# Mutating a nanobody against a halobacterial HNH protein

The target is a protein from Halobacteria that contains an HNH endonuclease signature motif, and the sequence used here may be just one domain of it. The binding site spans a helix near the N-terminus, a loop in the middle of the chain and a partly helical stretch toward the C-terminus. It is rich in acidic side chains, with hydrophobic ones among them.

Target sequence: MSAEFRRAVFERFEHRCPLSGIEHADLLTVSHILSRADHQQLAEDIENVVLLDWTHHVAFDAGLWTFDESGRIWLNPEFETASESLQRSLTGRHGEKVEELSLVADEHIEQHNAALDWWPPR

Starting nanobody (VHH): QVQLQESGGGLVQAGGSLRLSCAAAGRTSSIYAMGWFRQAPGKEREFVGTMLRGTGYTYYADSVKGRFIISRDNAKNTVYLQMNSLKPEDTAVYYCAAQLKARSPRKDYDYWGQGTQVTVSS

The two are predicted to dock like this:
Amino acid sequence: MSAEFRRAVFERFEHRCPLSGIEHADLLTVSHILSRADHQQLAEDIENVVLLDWTHHVAFDAGLWTFDESGRIWLNPEFETASESLQRSLTGRHGEKVEELSLVADEHIEQHNAALDWWPPR
Amino acid sequence: QVQLQESGGGLVQAGGSLRLSCAAAGRTSSIYAMGWFRQAPGKEREFVGTMLRGTGYTYYADSVKGRFIISRDNAKNTVYLQMNSLKPEDTAVYYCAAQLKARSPRKDYDYWGQGTQVTVSS
């Protein structure tokens, strides 16, 4: 990933994770909606990425949460946590719109969601 | 308030090159991205490419990728569209546009120039 692209992603998301608010660059990663391994043509497409802290990134990759075209958060119905901090930043926000998530192109998040075994939610 | 002025259009033979300029004036510090669109007679305006002002990251339509290059001169608040390997189907009025905040690079631009004609003869 080019340094120019990484800086563009950070600027687009105001240098923070839109879920946790974490802004320390070492705790943030560029999360691809459609993976680089399977979609090399989208590896530096600025509409195929979200800036996330590592916890939310790993949770997204594991299929524990996603979002829709309007930026609304959806939780895997089998995902449960006793962590108050994770409840505040993620599981307690089920159904909430997060405006920054709408920066992802509709077609990318739609294709991602179609591959989740719990999508669409009941 | 942002004003955009295109220049550099003209007649060129297929296979040739042409460079367009777009000078921005007014509140140029508020610009997030400056992009290029084109409209051929009887067709809808289509996205050509854009450059994010802060980083210089560029994003192009597939039809021009590898042939067109956006560059900038920040001292003059000017972006350029270098068009190489021109084809008759590149014939159009070319418009410069500016976005004031992060949105899709392909649409929803806030300010527009008047356009400059590019004609590619076979």

Residues are numbered sequentially along each chain, with no antibody numbering scheme. The structures and binding effects below may be plausible, but all were computed and none measured.

The starting nanobody used CDR2 to meet the target's first helix and its Glu44–Glu47 loop, while CDR3 reached Arg12, Ile46, Glu47 and Glu107 of the target. Each design added a mutation to the reference, meaning the best nanobody up to that point, and was compared with it.

## The CDR2 tyrosines and the CDR3 loop

Tyr57Thr, in CDR2, was evaluated for its effect on binding, and the prediction was strongly unfavorable. The tyrosine had rested against the target's Glu4, Phe5, Ala8 and Ile46. It also hydrogen-bonded to the backbone of target Glu44 and Ile46, and through its own backbone to Glu4. The variant could not be placed reliably on the target, probably because threonine is too short to bridge helix and loop. The starting design stayed the reference.

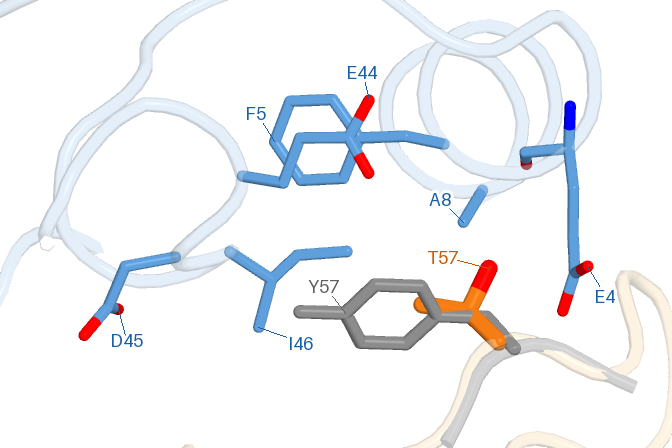
Tyr57Thr laid onto the earlier design's pose near target Glu4, Phe5, Ala8, Glu44 and Ile46, with the old side chain gray, the new one orange and target residues blue. In every panel, a dashed line is a polar contact in that particular model; the text goes by what most predictions agree on, which may be fewer bonds.

The Ala102Pro variant, changed in CDR3, looked like a better predicted binder than the reference. Alanine had only grazed the target's Arg12 and Leu103, whereas proline nestled against both. Its compact ring may suit the leucine and the hydrocarbon stem of the arginine, and it may also stiffen the loop. This design became the reference.

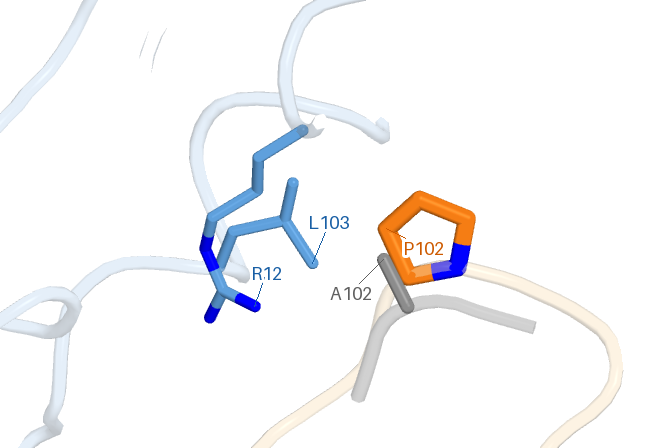
Ala102Pro beside target Arg12 and Leu103.

Judged against that new reference, Pro102Trp had a far looser predicted hold on the target. Proline's fit against target Arg12 and Leu103 gave way to a model with no dependable binding position. The space there is probably too small for an indole, and the mutation was dropped.

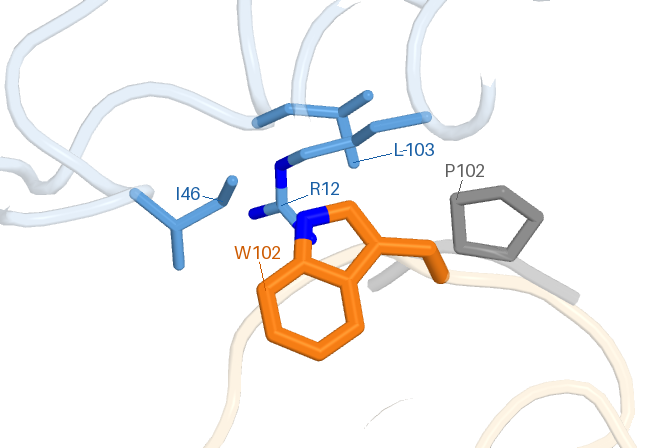
Pro102Trp laid onto the earlier design's pose, with target Arg12, Ile46 and Leu103.

As for Tyr59Phe in CDR2, the nanobody was predicted to bind worse. Tyrosine had lain against the target's Asp45 and hydrogen-bonded to it, and the variant's placement was uncertain. Phenylalanine keeps the ring and lacks only the hydroxyl, which suggests that this acidic loop favors a hydrogen-bond donor. Tyr59 stayed.

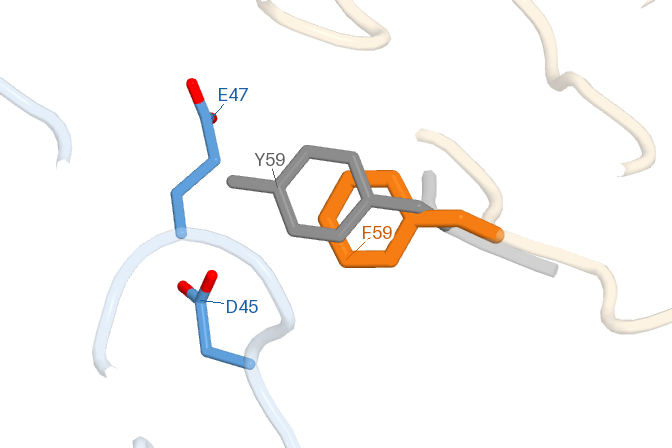
Tyr59Phe near target Asp45 and Glu47.

The computed verdict on Ser104Arg, in CDR3, was favorable. Serine had offered a hydrogen bond to the target's Glu47. Arginine formed salt bridges with both Glu47 and Asp106, and lay along the target's Leu103 and Ala105. A long, positive side chain seems well matched to acidic groups on separate segments of the target, enough to outweigh the loss of the salt bridge between binder Arg106 and target Glu107. The reference now carried Ala102Pro + Ser104Arg.

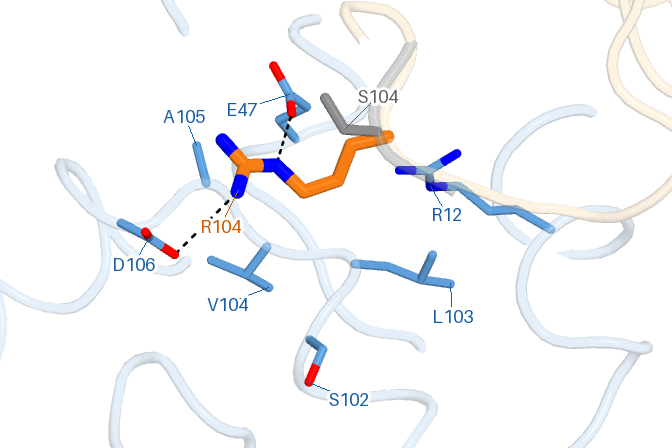
Ser104Arg among target Glu47, Leu103, Ala105 and Asp106.

Back in CDR2, Tyr57Met looked like a much worse binder than the reference in the prediction. Methionine still touched the target's Glu4 and Phe5, but gave up Ala8, Ile46 and the tyrosine's hydrogen bonds. Nearby, binder Tyr59 gained contact with target Ile46 and lost a hydrogen bond it had by then formed to Glu47. Hydrophobic length alone apparently could not replace a rigid ring with a hydroxyl at its tip, so the tyrosine was kept.

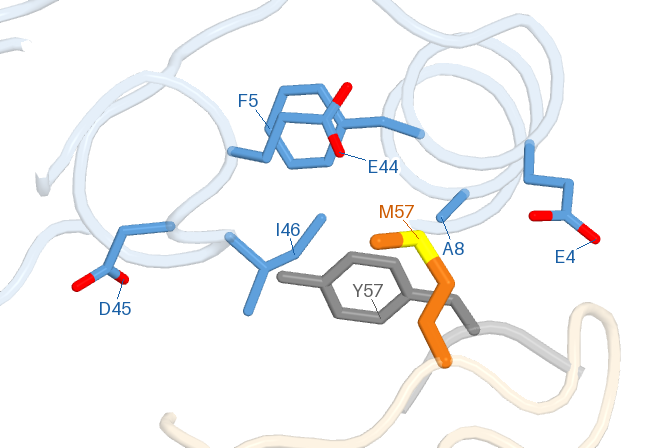
Tyr57Met with target Glu4, Phe5, Ala8, Glu44 and Ile46.

## CDR3 between the helices and the loop

Compared with the reference, Pro102Arg had a far weaker modelled grip. Where proline had sat against target Arg12 and Leu103, arginine yielded no trustworthy arrangement of the complex. Like tryptophan it may simply be too large, and it would also bring a positive charge close to Arg12. It was not carried forward.

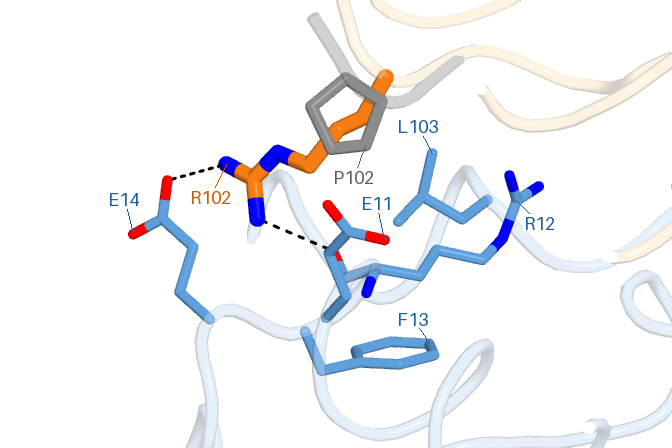
Pro102Arg near target Glu11, Arg12, Glu14 and Leu103.

With Pro105Asn, the nanobody was also expected to bind far worse. This CDR3 proline had leaned on the target's Ile46 and Glu47, and the variant had no well-defined position on the target. A polar amide may be a poor substitute for a nonpolar surface here. The reference was unchanged.

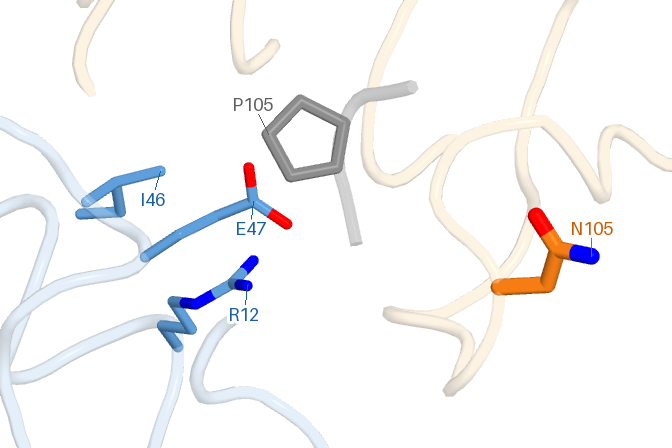
Pro105Asn laid onto the earlier design's pose, with target Arg12, Ile46 and Glu47.

Arg103Trp, also in CDR3, drew a strongly unfavorable prediction. The arginine had hydrogen-bonded through its backbone to the target's Arg12, and the variant could not be positioned with any certainty. A backbone bond does not explain the side-chain preference, though tryptophan's bulk or the loss of positive charge on an acidic surface could matter. Arg103 was retained.

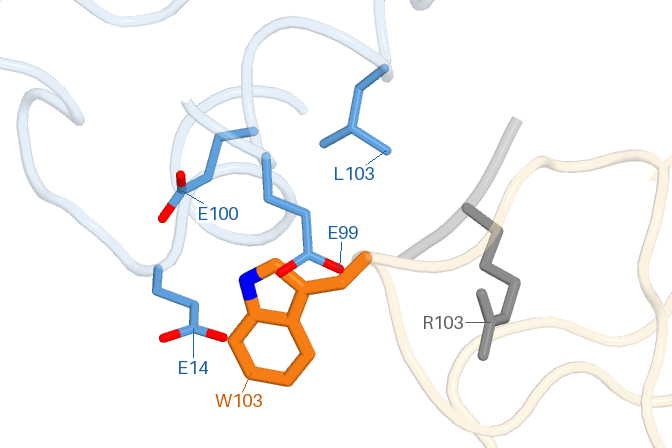
Arg103Trp laid onto the earlier design's pose, with target Glu14, Glu99, Glu100 and Leu103.

## Along the target's first helix

The Gly56Val variant, in CDR2, came out as a worse predicted binder than the reference. Glycine had just brushed the target's Glu4. Valine made fuller contact, and binder Leu52 reached target Ile46, but binder Tyr57 lost its backbone hydrogen bond to Glu4. A branched residue may have shifted a turn that relies on glycine's flexibility, and the design was set aside.

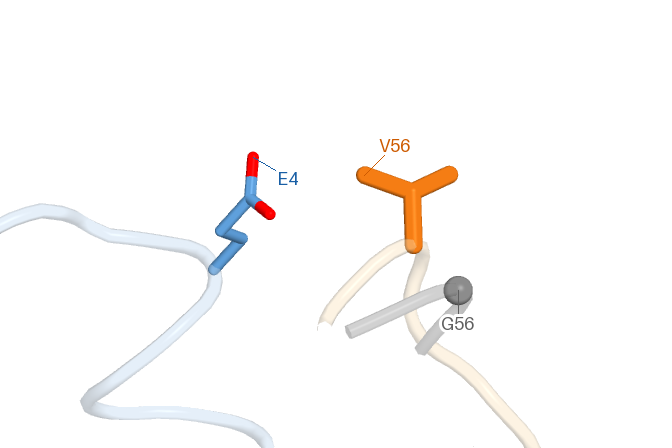
Gly56Val beside target Glu4.

Tyr57Thr came up again, now in the nanobody carrying Ala102Pro + Ser104Arg, and its predicted hold was far looser than the reference's. The tyrosine's span from target Phe5 and Ala8 to Glu44 and Ile46 again gave way to an unreliable model. The CDR3 changes did not appear to make up for it, and the tyrosine stayed.

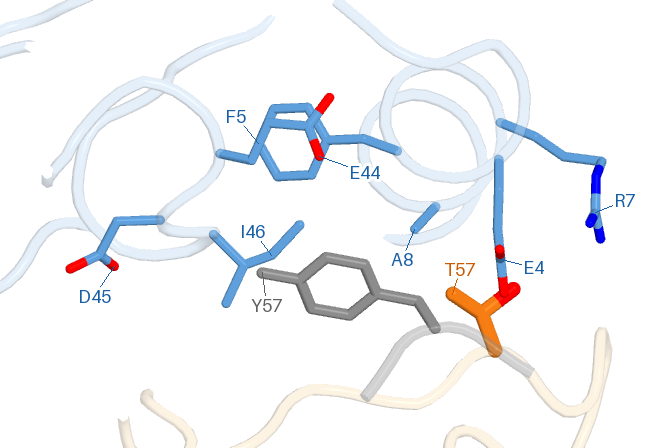
Tyr57Thr in the later background, with target Glu4, Phe5, Ala8, Glu44 and Ile46.

As for the CDR3 reversion Pro102Ala, the nanobody was predicted to bind about as well as before. Alanine kept the contact with target Arg12 but not the one with Leu103. Proline's earlier advantage therefore did not show up with binder Arg104 present, so it may be modest or depend on its neighbors. The reference kept Pro102.

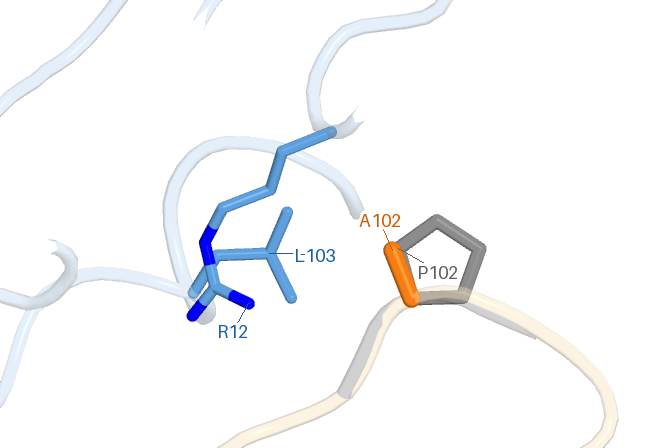
Pro102Ala beside target Arg12 and Leu103.

For Gly54Pro in CDR2, the computed call was unfavorable. Proline pressed against the target's Glu11, which glycine had only skimmed, and binder Tyr32 and Thr55 also engaged Glu11. However, Thr55 lost touch with target Arg7, and binder Tyr57 lost its hydrogen bonds with Glu4 and the Ile46 backbone. Proline's constrained backbone probably pulled the loop out of position, and the mutation was discarded.

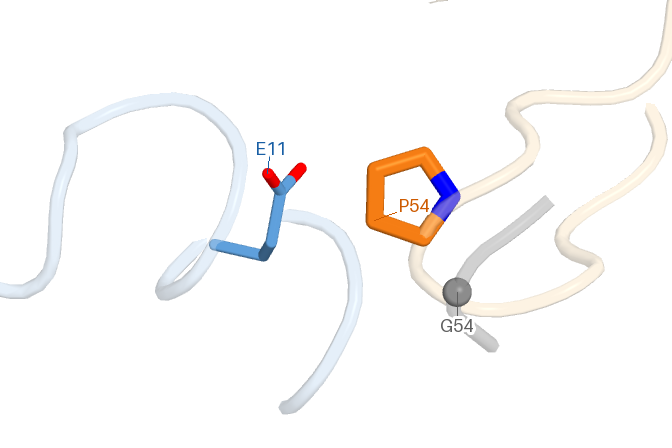
Gly54Pro beside target Glu11.

Next door, Thr55Tyr looked like a worse binder than the reference in the model. Threonine had fitted against the target's Arg7 and Ala8, while the larger tyrosine made only glancing contact with Arg7. Binder Arg53 gained a salt bridge to target Glu11, but Tyr57 again lost its backbone bond to Glu4. A small side chain seems to let CDR2 lie closer to the helix, and Thr55 was kept.

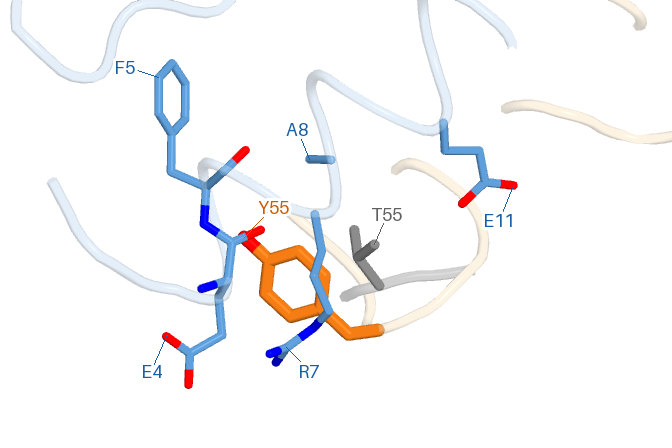
Thr55Tyr near target Glu4, Arg7, Ala8 and Glu11.

## Around target Glu47, Arg12 and Glu11

Set against the reference, the CDR3 mutation Pro105Leu had a far firmer predicted hold. Proline had touched target Ile46 and Glu47. Leucine gave up Ile46 but lay against Glu47 and added a backbone hydrogen bond to it. Elsewhere, binder Tyr32 in CDR1 settled against target Arg12 and binder Arg104 reached target Val104, while binder Arg106 lost its salt bridge to Glu47.

Unlike proline, leucine has a backbone NH to donate. So does asparagine, which fared badly, so the gain probably also needed a nonpolar side chain. Pro105Leu joined the reference.

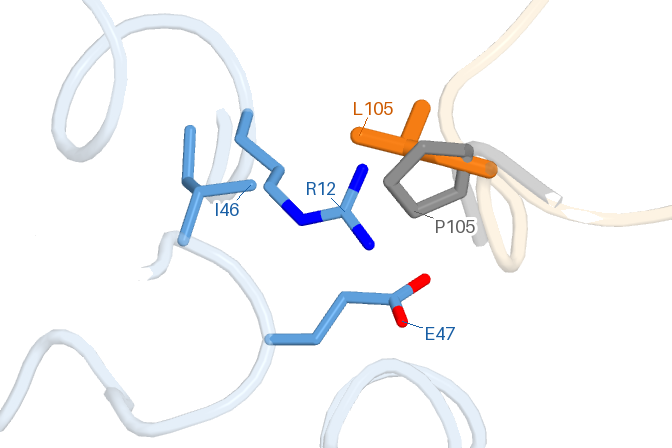
Pro105Leu with target Arg12, Ile46 and Glu47.

With Arg103His in CDR3, the nanobody ended up binding worse by prediction. Histidine kept arginine's backbone hydrogen bond to target Arg12, so the contacts do not account for the drop. Both histidine and tryptophan trade a flexible, positive side chain for a largely uncharged ring, which may suit this acidic target less well. Arg103 stayed.

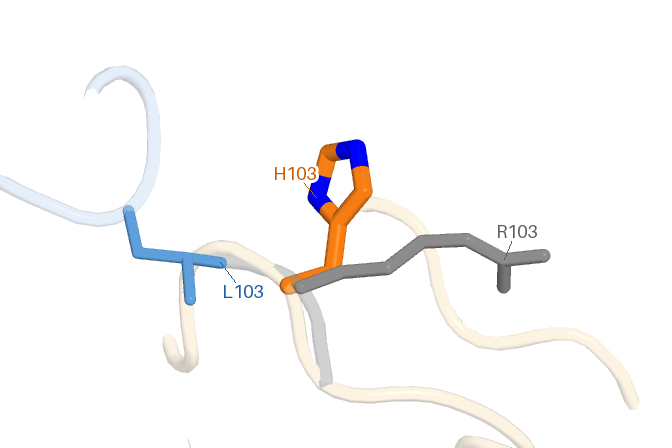
Arg103His near target Leu103.

Pro102Ala was evaluated again, this time alongside binder Leu105, and the predicted effect was neutral. Alanine touched both target Arg12 and Leu103, as proline had, and binder Lys101 gained a salt bridge to target Glu99. Either small residue seemed adequate, and the proline remained.

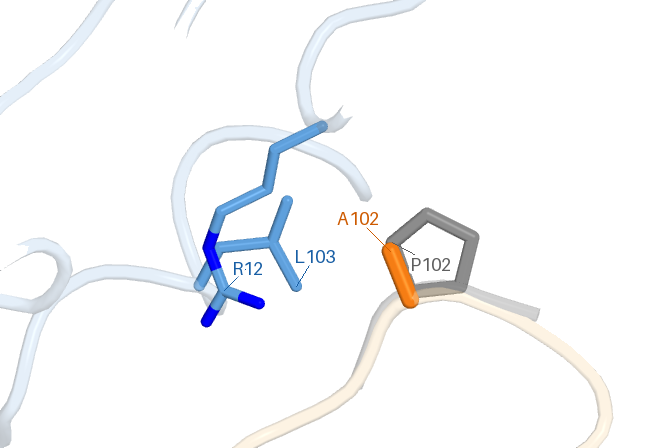
Pro102Ala in the Leu105 background, beside target Arg12 and Leu103.

The CDR2 variant Gly54Lys looked like neither a better nor a worse predicted binder than the reference. Lysine turned glycine's faint contact with target Glu11 into a closer one, and binder Tyr32 touched Glu11 too, but no salt bridge formed. Unlike proline, lysine appeared to leave the neighboring contacts intact. It was not adopted.

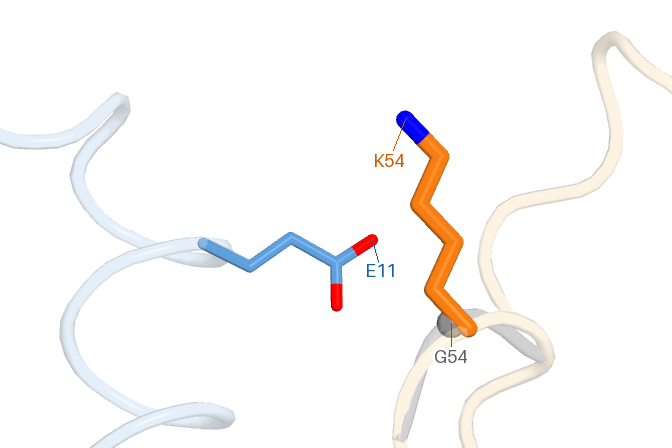
Gly54Lys beside target Glu11.

## What this target wants

The best design overall was Ala102Pro + Ser104Arg + Pro105Leu. It was predicted to bind far better than the starting nanobody, and its interface was modelled with confidence.

Final nanobody: QVQLQESGGGLVQAGGSLRLSCAAAGRTSSIYAMGWFRQAPGKEREFVGTMLRGTGYTYYADSVKGRFIISRDNAKNTVYLQMNSLKPEDTAVYYCAAQLKPRRLRKDYDYWGQGTQVTVSS

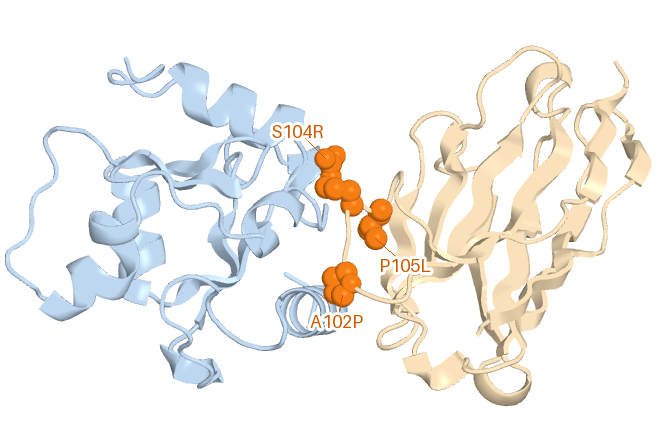
The whole final complex, with the target pale blue, the nanobody pale orange and the side chains that differ from the start as orange spheres.

In CDR2, the predictions favor keeping both tyrosines. Binder Tyr57 covered the target's Phe5, Ala8 and Ile46 while hydrogen-bonding to the loop backbone, and Tyr59 offered a hydroxyl to the acidic loop, to Glu47 in the final model. The turn before them did best with a small threonine at 55 and glycine at 56, while position 54 accepted glycine or lysine. From CDR1, Tyr32 added a hydrogen bond and close contact with target Arg12.

In CDR3, the predictions favor a small proline or alanine at 102, against target Arg12 and Leu103, and arginine at 103. They favor another arginine at 104 to bridge target Glu47 and Asp106, and a nonpolar leucine at 105 with its backbone free to bond to Glu47.

They argue against bulky residues at binder positions 55 and 102, proline at 54, valine at 56, aromatic rings at 103, asparagine at 105 and the loss of either CDR2 tyrosine's hydroxyl. Even on this acidic target, added positive charge improved predicted binding only where it formed salt bridges.